# Fitting a two-helix minibinder to a STAS/SEC14 domain

How does a small protein hold a surface that mixes oily side chains with positive charges? That is the problem posed by this site on a STAS/SEC14 domain-containing protein from Hymenobacter. Much of it is helical and hydrophobic, with a tyrosine on a neighbouring strand and arginines close by. A binder must cover the nonpolar surface while accommodating the polar groups around it.

The target sequence: MAAAYFLHNADLLILENQAGKVVYHSAGYVRLDWYSTPASDAEVQRLYEAASEALLQYGVTGILTDHRDMRPLSADLQHWLVSTWTQQAVQDCGYQRAAVVQSFNVFSRLAAAQVVMQLGRLPLTVKYFDNEAEAESWLLEE

The starting binder, 72 residues long: RRRLSRSERRRRRRRRRRRRRELARRLGDLRRQLKELFREYRENGELSEEQKREFRRLLREFFELFEKFLEQ

Modelled complex:
Amino acid sequence: MAAAYFLHNADLLILENQAGKVVYHSAGYVRLDWYSTPASDAEVQRLYEAASEALLQYGVTGILTDHRDMRPLSADLQHWLVSTWTQQAVQDCGYQRAAVVQSFNVFSRLAAAQVVMQLGRLPLTVKYFDNEAEAESWLLEE
Amino acid sequence: RRRLSRSERRRRRRRRRRRRRELARRLGDLRRQLKELFREYRENGELSEEQKREFRRLLREFFELFEKFLEQ
Repeated sequence: MAAAYFLHNADLLILENQAGKVVYHSAGYVRLDWYSTPASDAEVQRLYEAASEALLQYGVTGILTDHRDMRPLSADLQHWLVSTWTQQAVQDCGYQRAAVVQSFNVFSRLAAAQVVMQLGRLPLTVKYFDNEAEAESWLLEE
Repeated sequence: RRRLSRSERRRRRRRRRRRRRELARRLGDLRRQLKELFREYRENGELSEEQKREFRRLLREFFELFEKFLEQ
């Protein structure tokens, strides 16, 4: 698989579980890739935590999150993202830009938009894209 | 060129907050309508042609407004 081959040669796999994977991309951002397989809330939460830790560890500020195959988040996870994780990622890990590759599932997109609407006024810029290339280009802009 | 005064900056921030809240209300209304159509689909196994057109219209409007919300 071409994408897996390029990840092996250029990028660093941080964590992979049933919910997806976190990758440090050598161009200078973190990837958060989601699988369509069932996973526990704990596994999902662990990926978010690994992603924000990677921002701090590698001194980067952007996450490319690929929602194309992502399952809908539970209500508890949505609350945790709004009340806890995003606040800490911004405040403690330097999170500044979220490039979201849109889910193919319209209800997943609606749920994700609801989370973003609830975040309030954070110094975090969220932008949606139809493909990875545009998302990456935006994250690499000054 | 003149810099904005403190009171002018406060008025601009208040207008942005009002706009953001207004957009959030409209987005909430659209989301509820979309969820209702999806519930009807689950119950009936299909949507009428009129309902499909309405679903597409509501989706387009939702994401157009959501982009404006992200700008606030």

All structures and binding effects here come from computation, not measurement. Each round makes a few replacements in the baseline, meaning the best design so far, and is judged against it. Replacements are always in the binder.

## Round 1

Q: Are R31K, F38R and L70A expected to increase the binder's affinity for the target?

A: No; a decrease is expected. In the baseline, R31 and F38 on the binder's first helix rest against target Q114 and F107, while L70 on the second meets target Y128. The variant has no reliable modelled placement, so its contacts are unknown. Shortening a leucine and exchanging a ring for a charge could both remove nonpolar contact, but their effects cannot be separated.

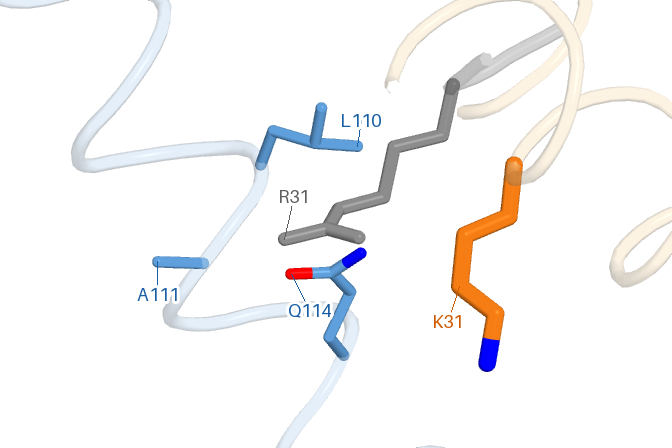
R31K near target L110, A111 and Q114, with the old side chain gray, the new one orange and target residues blue. Here and below, any dashes link polar atoms that lie close in one sampled model; the text follows the consensus of the predictions, so the two can differ.

## Round 2

Q: With R16N and F66L, would the binder hold the target more firmly?

A: No, less firmly, the prediction says. Binder R16 lies near target R121, so a neutral asparagine could ease repulsion. Binder F66, however, spans target A113, V116, M117 and Y128, and leucine may be too small to fill that space. This remains an inference, since the variant cannot be positioned with confidence.

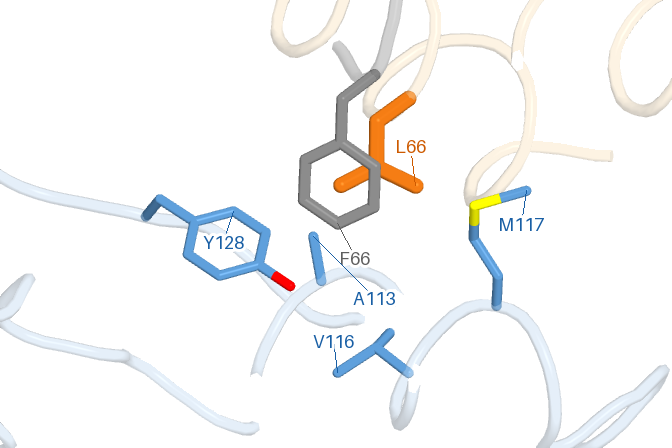
F66L with target A113, V116, M117 and Y128.

## Round 3

Q: Do F63L and L70I cost us anything in binding?

A: Yes, predicted binding is lost. On the binder's second helix, F63 lies against target R109 and L110, and L70 against target Y128. Both replacements stay hydrophobic, yet no dependable bound arrangement emerges. Shape may matter here: leucine lacks a flat ring, and isoleucine branches closer to the backbone than leucine does.

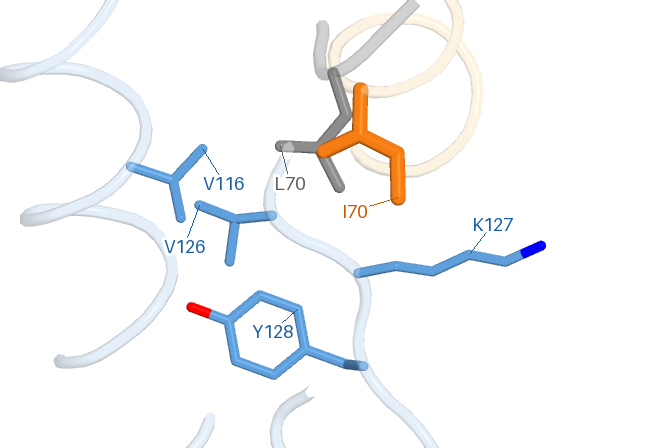
L70I with target V116, V126, K127 and Y128.

## Round 4

Q: Should we expect A24V, L59K and F63Y to raise affinity?

A: No; affinity is expected to fall. Binder A24 only grazes target M117, whereas binder L59 sits on target V106 and binder F63 on target R109 and L110. The variant's placement is uncertain. Lysine brings a charge and tyrosine a hydroxyl toward a largely oily patch, and either might be hard to bury.

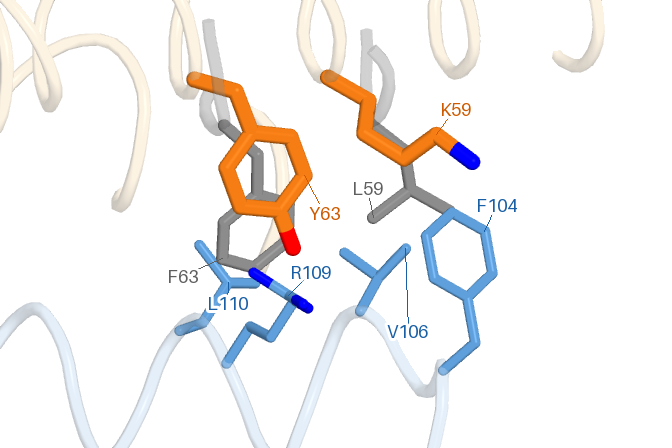
F63Y and L59K with target F104, V106, R109 and L110.

## Round 5

Q: Would L34I and K35Y give the binder a firmer hold?

A: Yes, a firmer hold is predicted. On the first helix, I34 keeps leucine's contact with target L110. Binder K35 has no lasting contact, but Y35 reaches target F107 and L110. An aromatic ring suits these nonpolar neighbours and is the likelier source of the gain, although neither replacement is tried alone. Both enter the baseline.

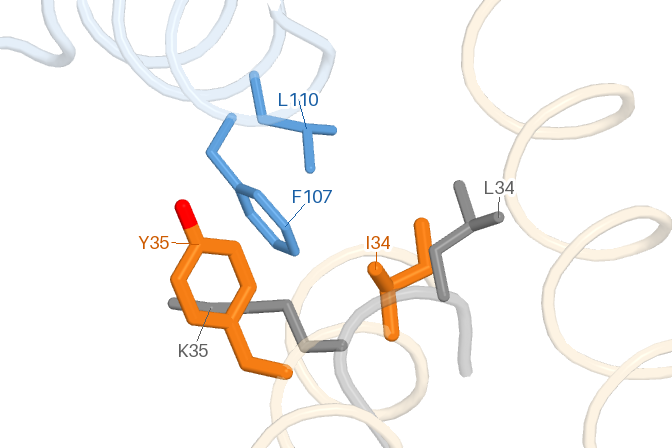
L34I and K35Y with target F107 and L110.

## Round 6

Q: Is there a binding cost to L59G and F63V?

A: Yes, a large predicted loss. Glycine removes the side chain that covers target V106, and valine offers much less than phenylalanine to target R109 and L110. The model no longer settles on a complex. Lost packing is a plausible cause, and glycine's flexibility may also weaken the second helix.

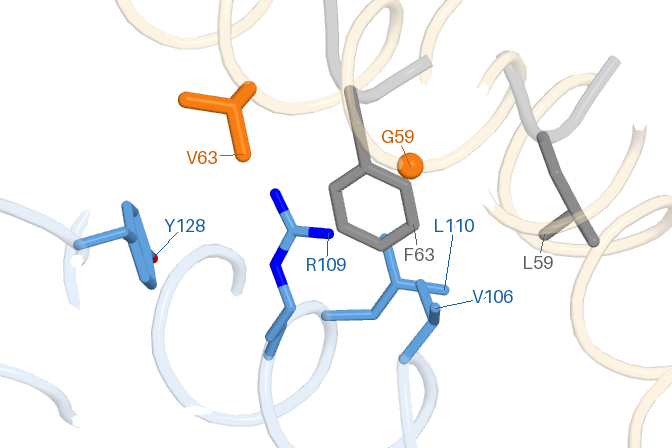
F63V and L59G with target V106, R109, L110 and Y128.

## Round 7

Q: Are R31E and F69Y expected to improve affinity?

A: No; a decrease is expected. Binder R31 lies against target Q114, which the shorter E31 hardly reaches. Y69 keeps phenylalanine's packing on target M117 and adds a hydrogen bond to its backbone, while binder F55 gains contact with target F107. These additions may not make up for losing arginine's reach. The baseline stays.

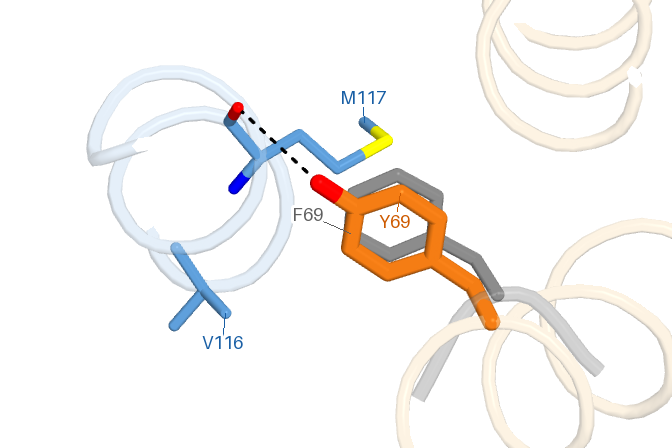
F69Y with target V116 and M117.

## Round 8

Q: Given A24K and E43R, would the binder grip more firmly?

A: Yes, more firmly, as modelled. Both positions are on the first helix. A24 brushes target M117, and K24 brushes M117 and Q118. Position 43 makes no steady target contact as either glutamate or arginine. Such faint changes do not explain the gain. Both replacements are carried forward.

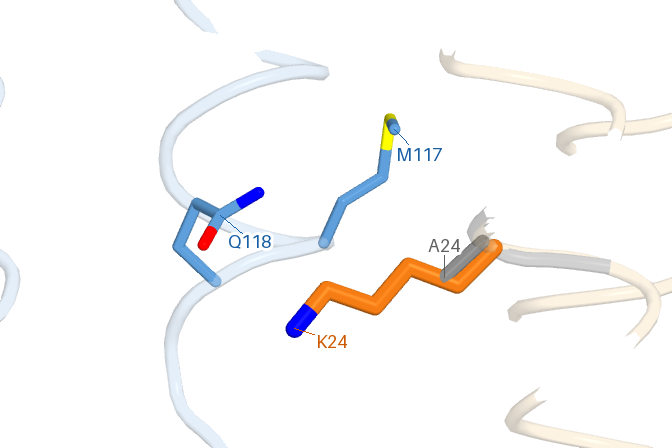
A24K with target M117 and Q118.

## Round 9

Q: Do Q51E and F62H cost us any binding?

A: No cost; predicted binding is about the same. Position 51 has no lasting target contact before or after. Binder F62, on the second helix, touches target L110, A113 and M117, while the smaller, more polar H62 keeps only L110. The full phenylalanine footprint therefore seems dispensable. With no clear gain, the baseline is unchanged.

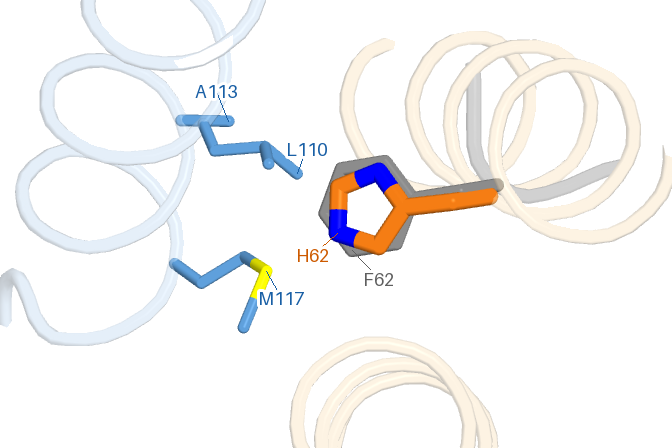
F62H with target L110, A113 and M117.

## Round 10

Q: Is higher affinity expected from R20Q, F38M and F63K?

A: No; a large decrease is expected. In this baseline, binder R20 only skims target V116 and G120, and binder F38 rests on target F107. F63K puts a positive charge where a ring meets target L110 and the positive R109. That mismatch is a reasonable suspect, but the variant yields no trustworthy structure in which to check it.

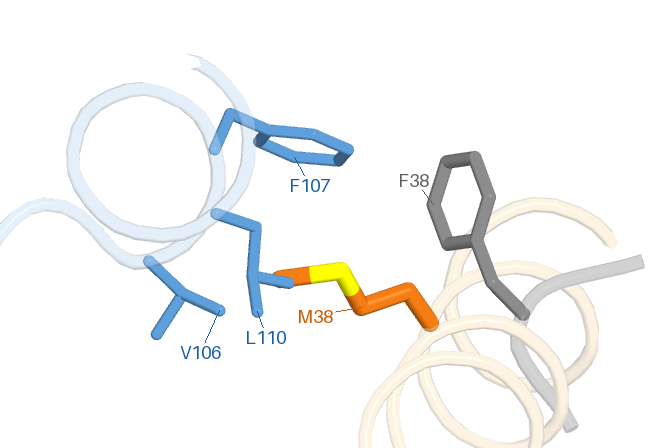
F38M with target V106, F107 and L110.

## Round 11

Q: Would the binder hold on more firmly with K24T and F38I?

A: No, less firmly in the prediction. T24 still grazes target M117 but loses lysine's light touch on Q118. I38 meets target F107, as phenylalanine does. Elsewhere, binder L59 gains target L110, while binder Y35 loses F107. The replacements may disturb the neighbouring tyrosine's fit, so keeping a contact at the edited position is no guarantee.

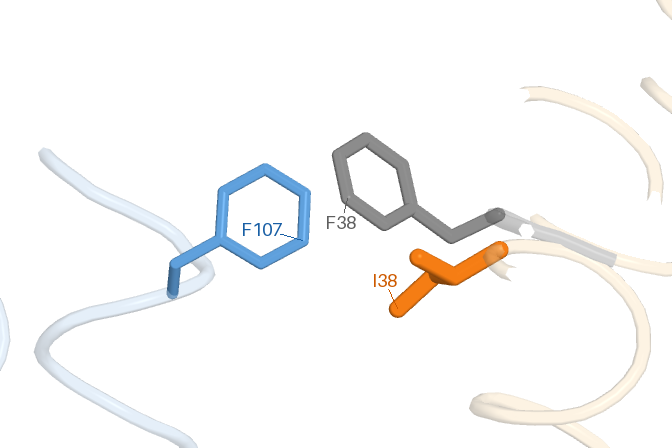
F38I with target F107.

## Round 12

Q: Do we pay anything in binding for R20Y and Y35L?

A: Yes, computed binding drops. Y20 settles against target G120 and R121, where arginine makes only glancing contact with the site. L35, though, loses target F107 and scarcely reaches L110. Binder K24 gains a hydrogen bond to the target M117 backbone and binder F55 meets F107, but binder R16 approaches the like-charged target R121. The result fits a useful role for Y35, without isolating it.

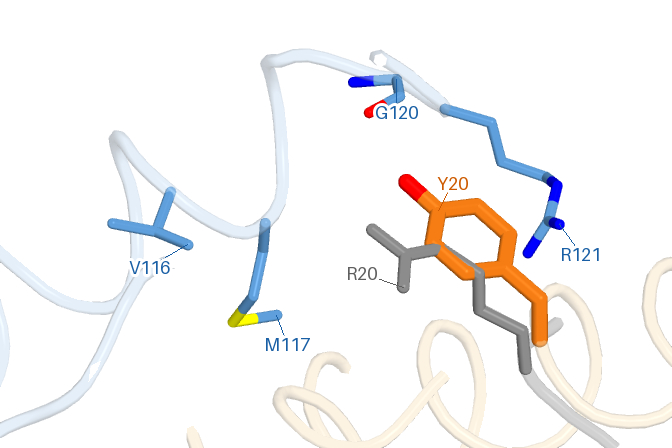
R20Y with target V116, M117, G120 and R121.

## Round 13

Q: Are F62V, F63L and L70I expected to increase affinity?

A: No; a steep decrease is expected. In the baseline, these second-helix residues cover target R109, L110, A113, M117, V126 and Y128. The variant finds no convincing position. F63L and L70I already fare poorly together in round 3, and removing the adjacent ring probably thins the packing further.

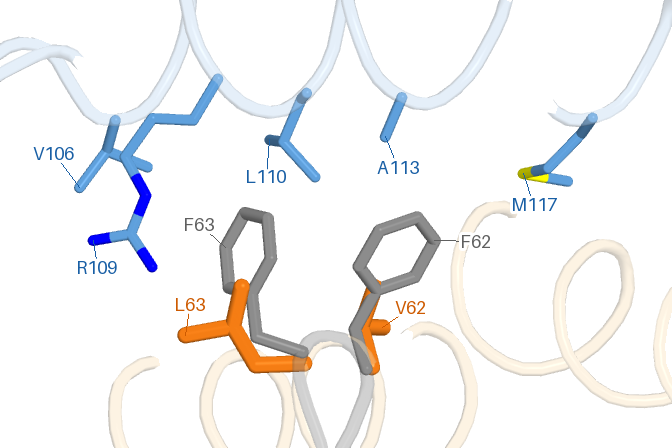
F62V and F63L, laid onto the earlier design's pose, with target V106, R109, L110, A113 and M117.

## Round 14

Q: If we make F63Y and L70N, does the binder hold more firmly?

A: No, far less firmly, by prediction. Tyrosine keeps the ring facing target R109 and L110 but adds a hydroxyl. Asparagine puts a polar amide where leucine meets target V126 and Y128. Burying polar groups without hydrogen-bond partners is costly, which could explain the result, though the bound geometry is too uncertain to tell.

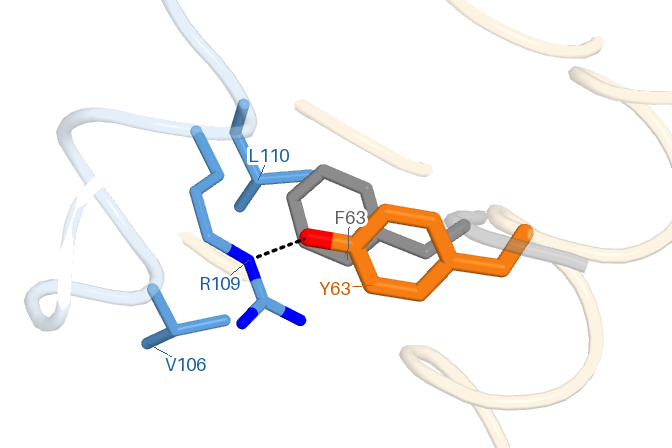
F63Y with target V106, R109 and L110.

## Round 15

Q: Do L27F and F66Y come at a cost to binding?

A: Yes, much predicted binding is lost. Binder L27 and F66 approach target M117 from different helices, and F66 also meets target A113, V116 and Y128. Both replacements add bulk, and no credible complex results. Crowding or a buried hydroxyl may be responsible. Together with round 2, this suggests a close fit around F66.

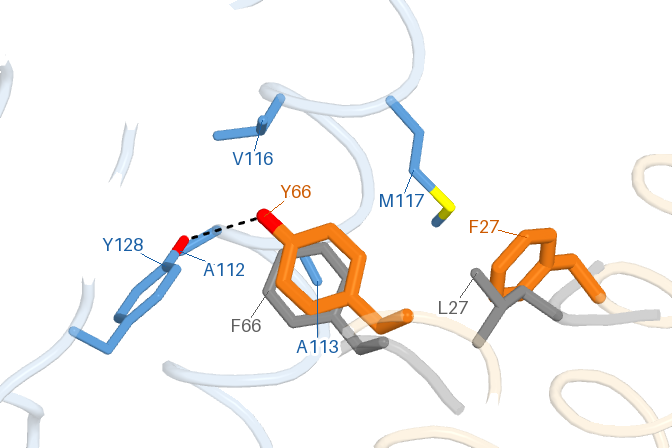
F66Y and L27F with target A112, A113, V116, M117 and Y128.

## Round 16

Q: Are F38D, R42K and F62H expected to strengthen binding?

A: Yes, an increase is expected. D38 still touches target F107, position 42 has no steady target contact either way, and H62 again keeps only target L110. Binder F55 gains F107, while binder L70 loses target V126. Aspartate is an unlikely partner for a phenyl ring, and these contacts do not account for the gain. All three replacements join the baseline.

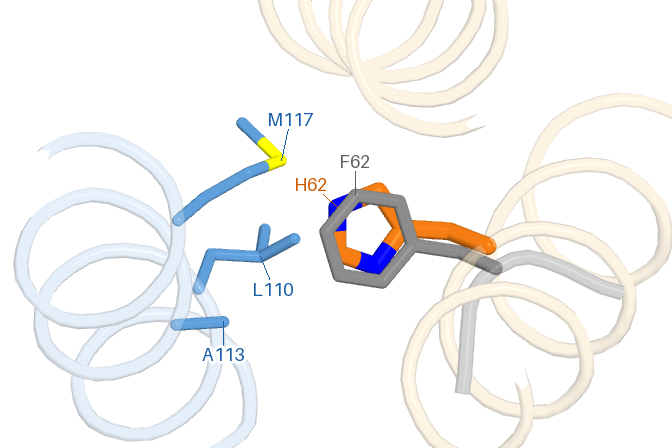
F62H with target L110, A113 and M117.

## Round 17

Q: Would F63V and L70A make the hold firmer?

A: No, a much weaker hold is predicted. Both shrink second-helix side chains, one facing target R109 and L110, the other target Y128. The variant cannot be placed reliably, probably because too little nonpolar surface remains to reach those partners. The baseline stands.

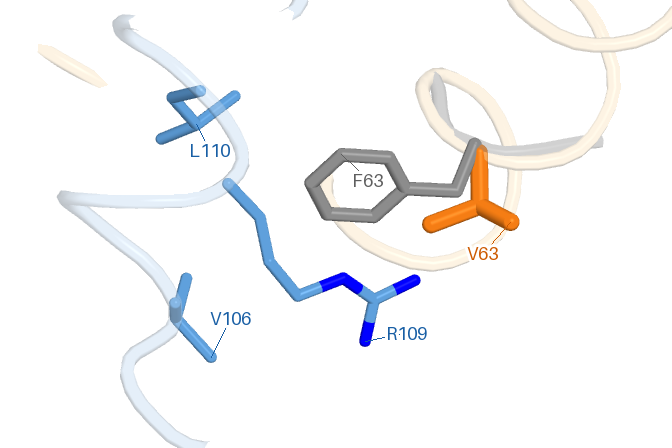
F63V, laid onto the earlier design's pose, with target V106, R109 and L110.

## What this target wants

The best design comes from round 16 and carries A24K, L34I, K35Y, F38D, R42K, E43R and F62H. It is predicted to bind far better than the start, with a confidently modelled interface.

Its sequence: RRRLSRSERRRRRRRRRRRRRELKRRLGDLRRQIYELDREYKRNGELSEEQKREFRRLLREHFELFEKFLEQ

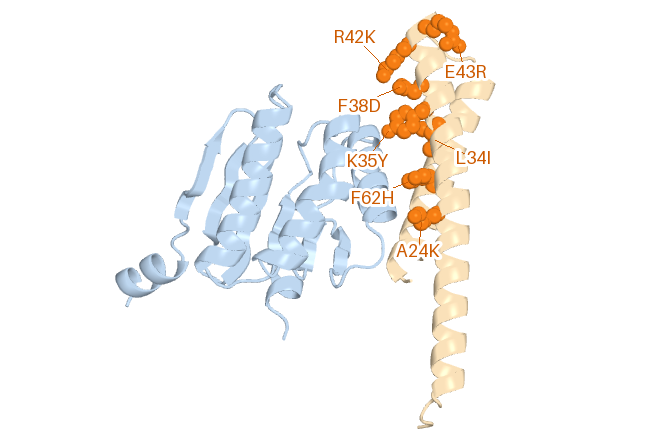
The whole final complex, with the target pale blue, the binder pale orange and side chains that differ from the start as orange spheres.

The predictions favor a hydrophobic face on the binder's second helix: L59 on target V106 and L110, F63 on R109 and L110, F66 on A113, V116 and Y128, and L70 on Y128. Binder F55 and F69 extend it to target F107 and M117.

On the first helix, they favor L27 against target M117, I34 against L110, and an aromatic Y35 across F107 and L110. The long R31 reaches target Q114 and hydrogen-bonds to the L110 backbone. Binder positions 38 and 62 can accept polar residues, specifically aspartate and histidine. Binder R17 remains near target R121, so the best design still includes a like-charge pairing.

The predictions argue against shrinking, reshaping or adding polarity to binder positions 59, 63, 66 and 70. Every variant that alters one of them has weaker predicted binding and an uncertain placement, although each includes other replacements, so the evidence is stronger for this face as a whole than for any single residue.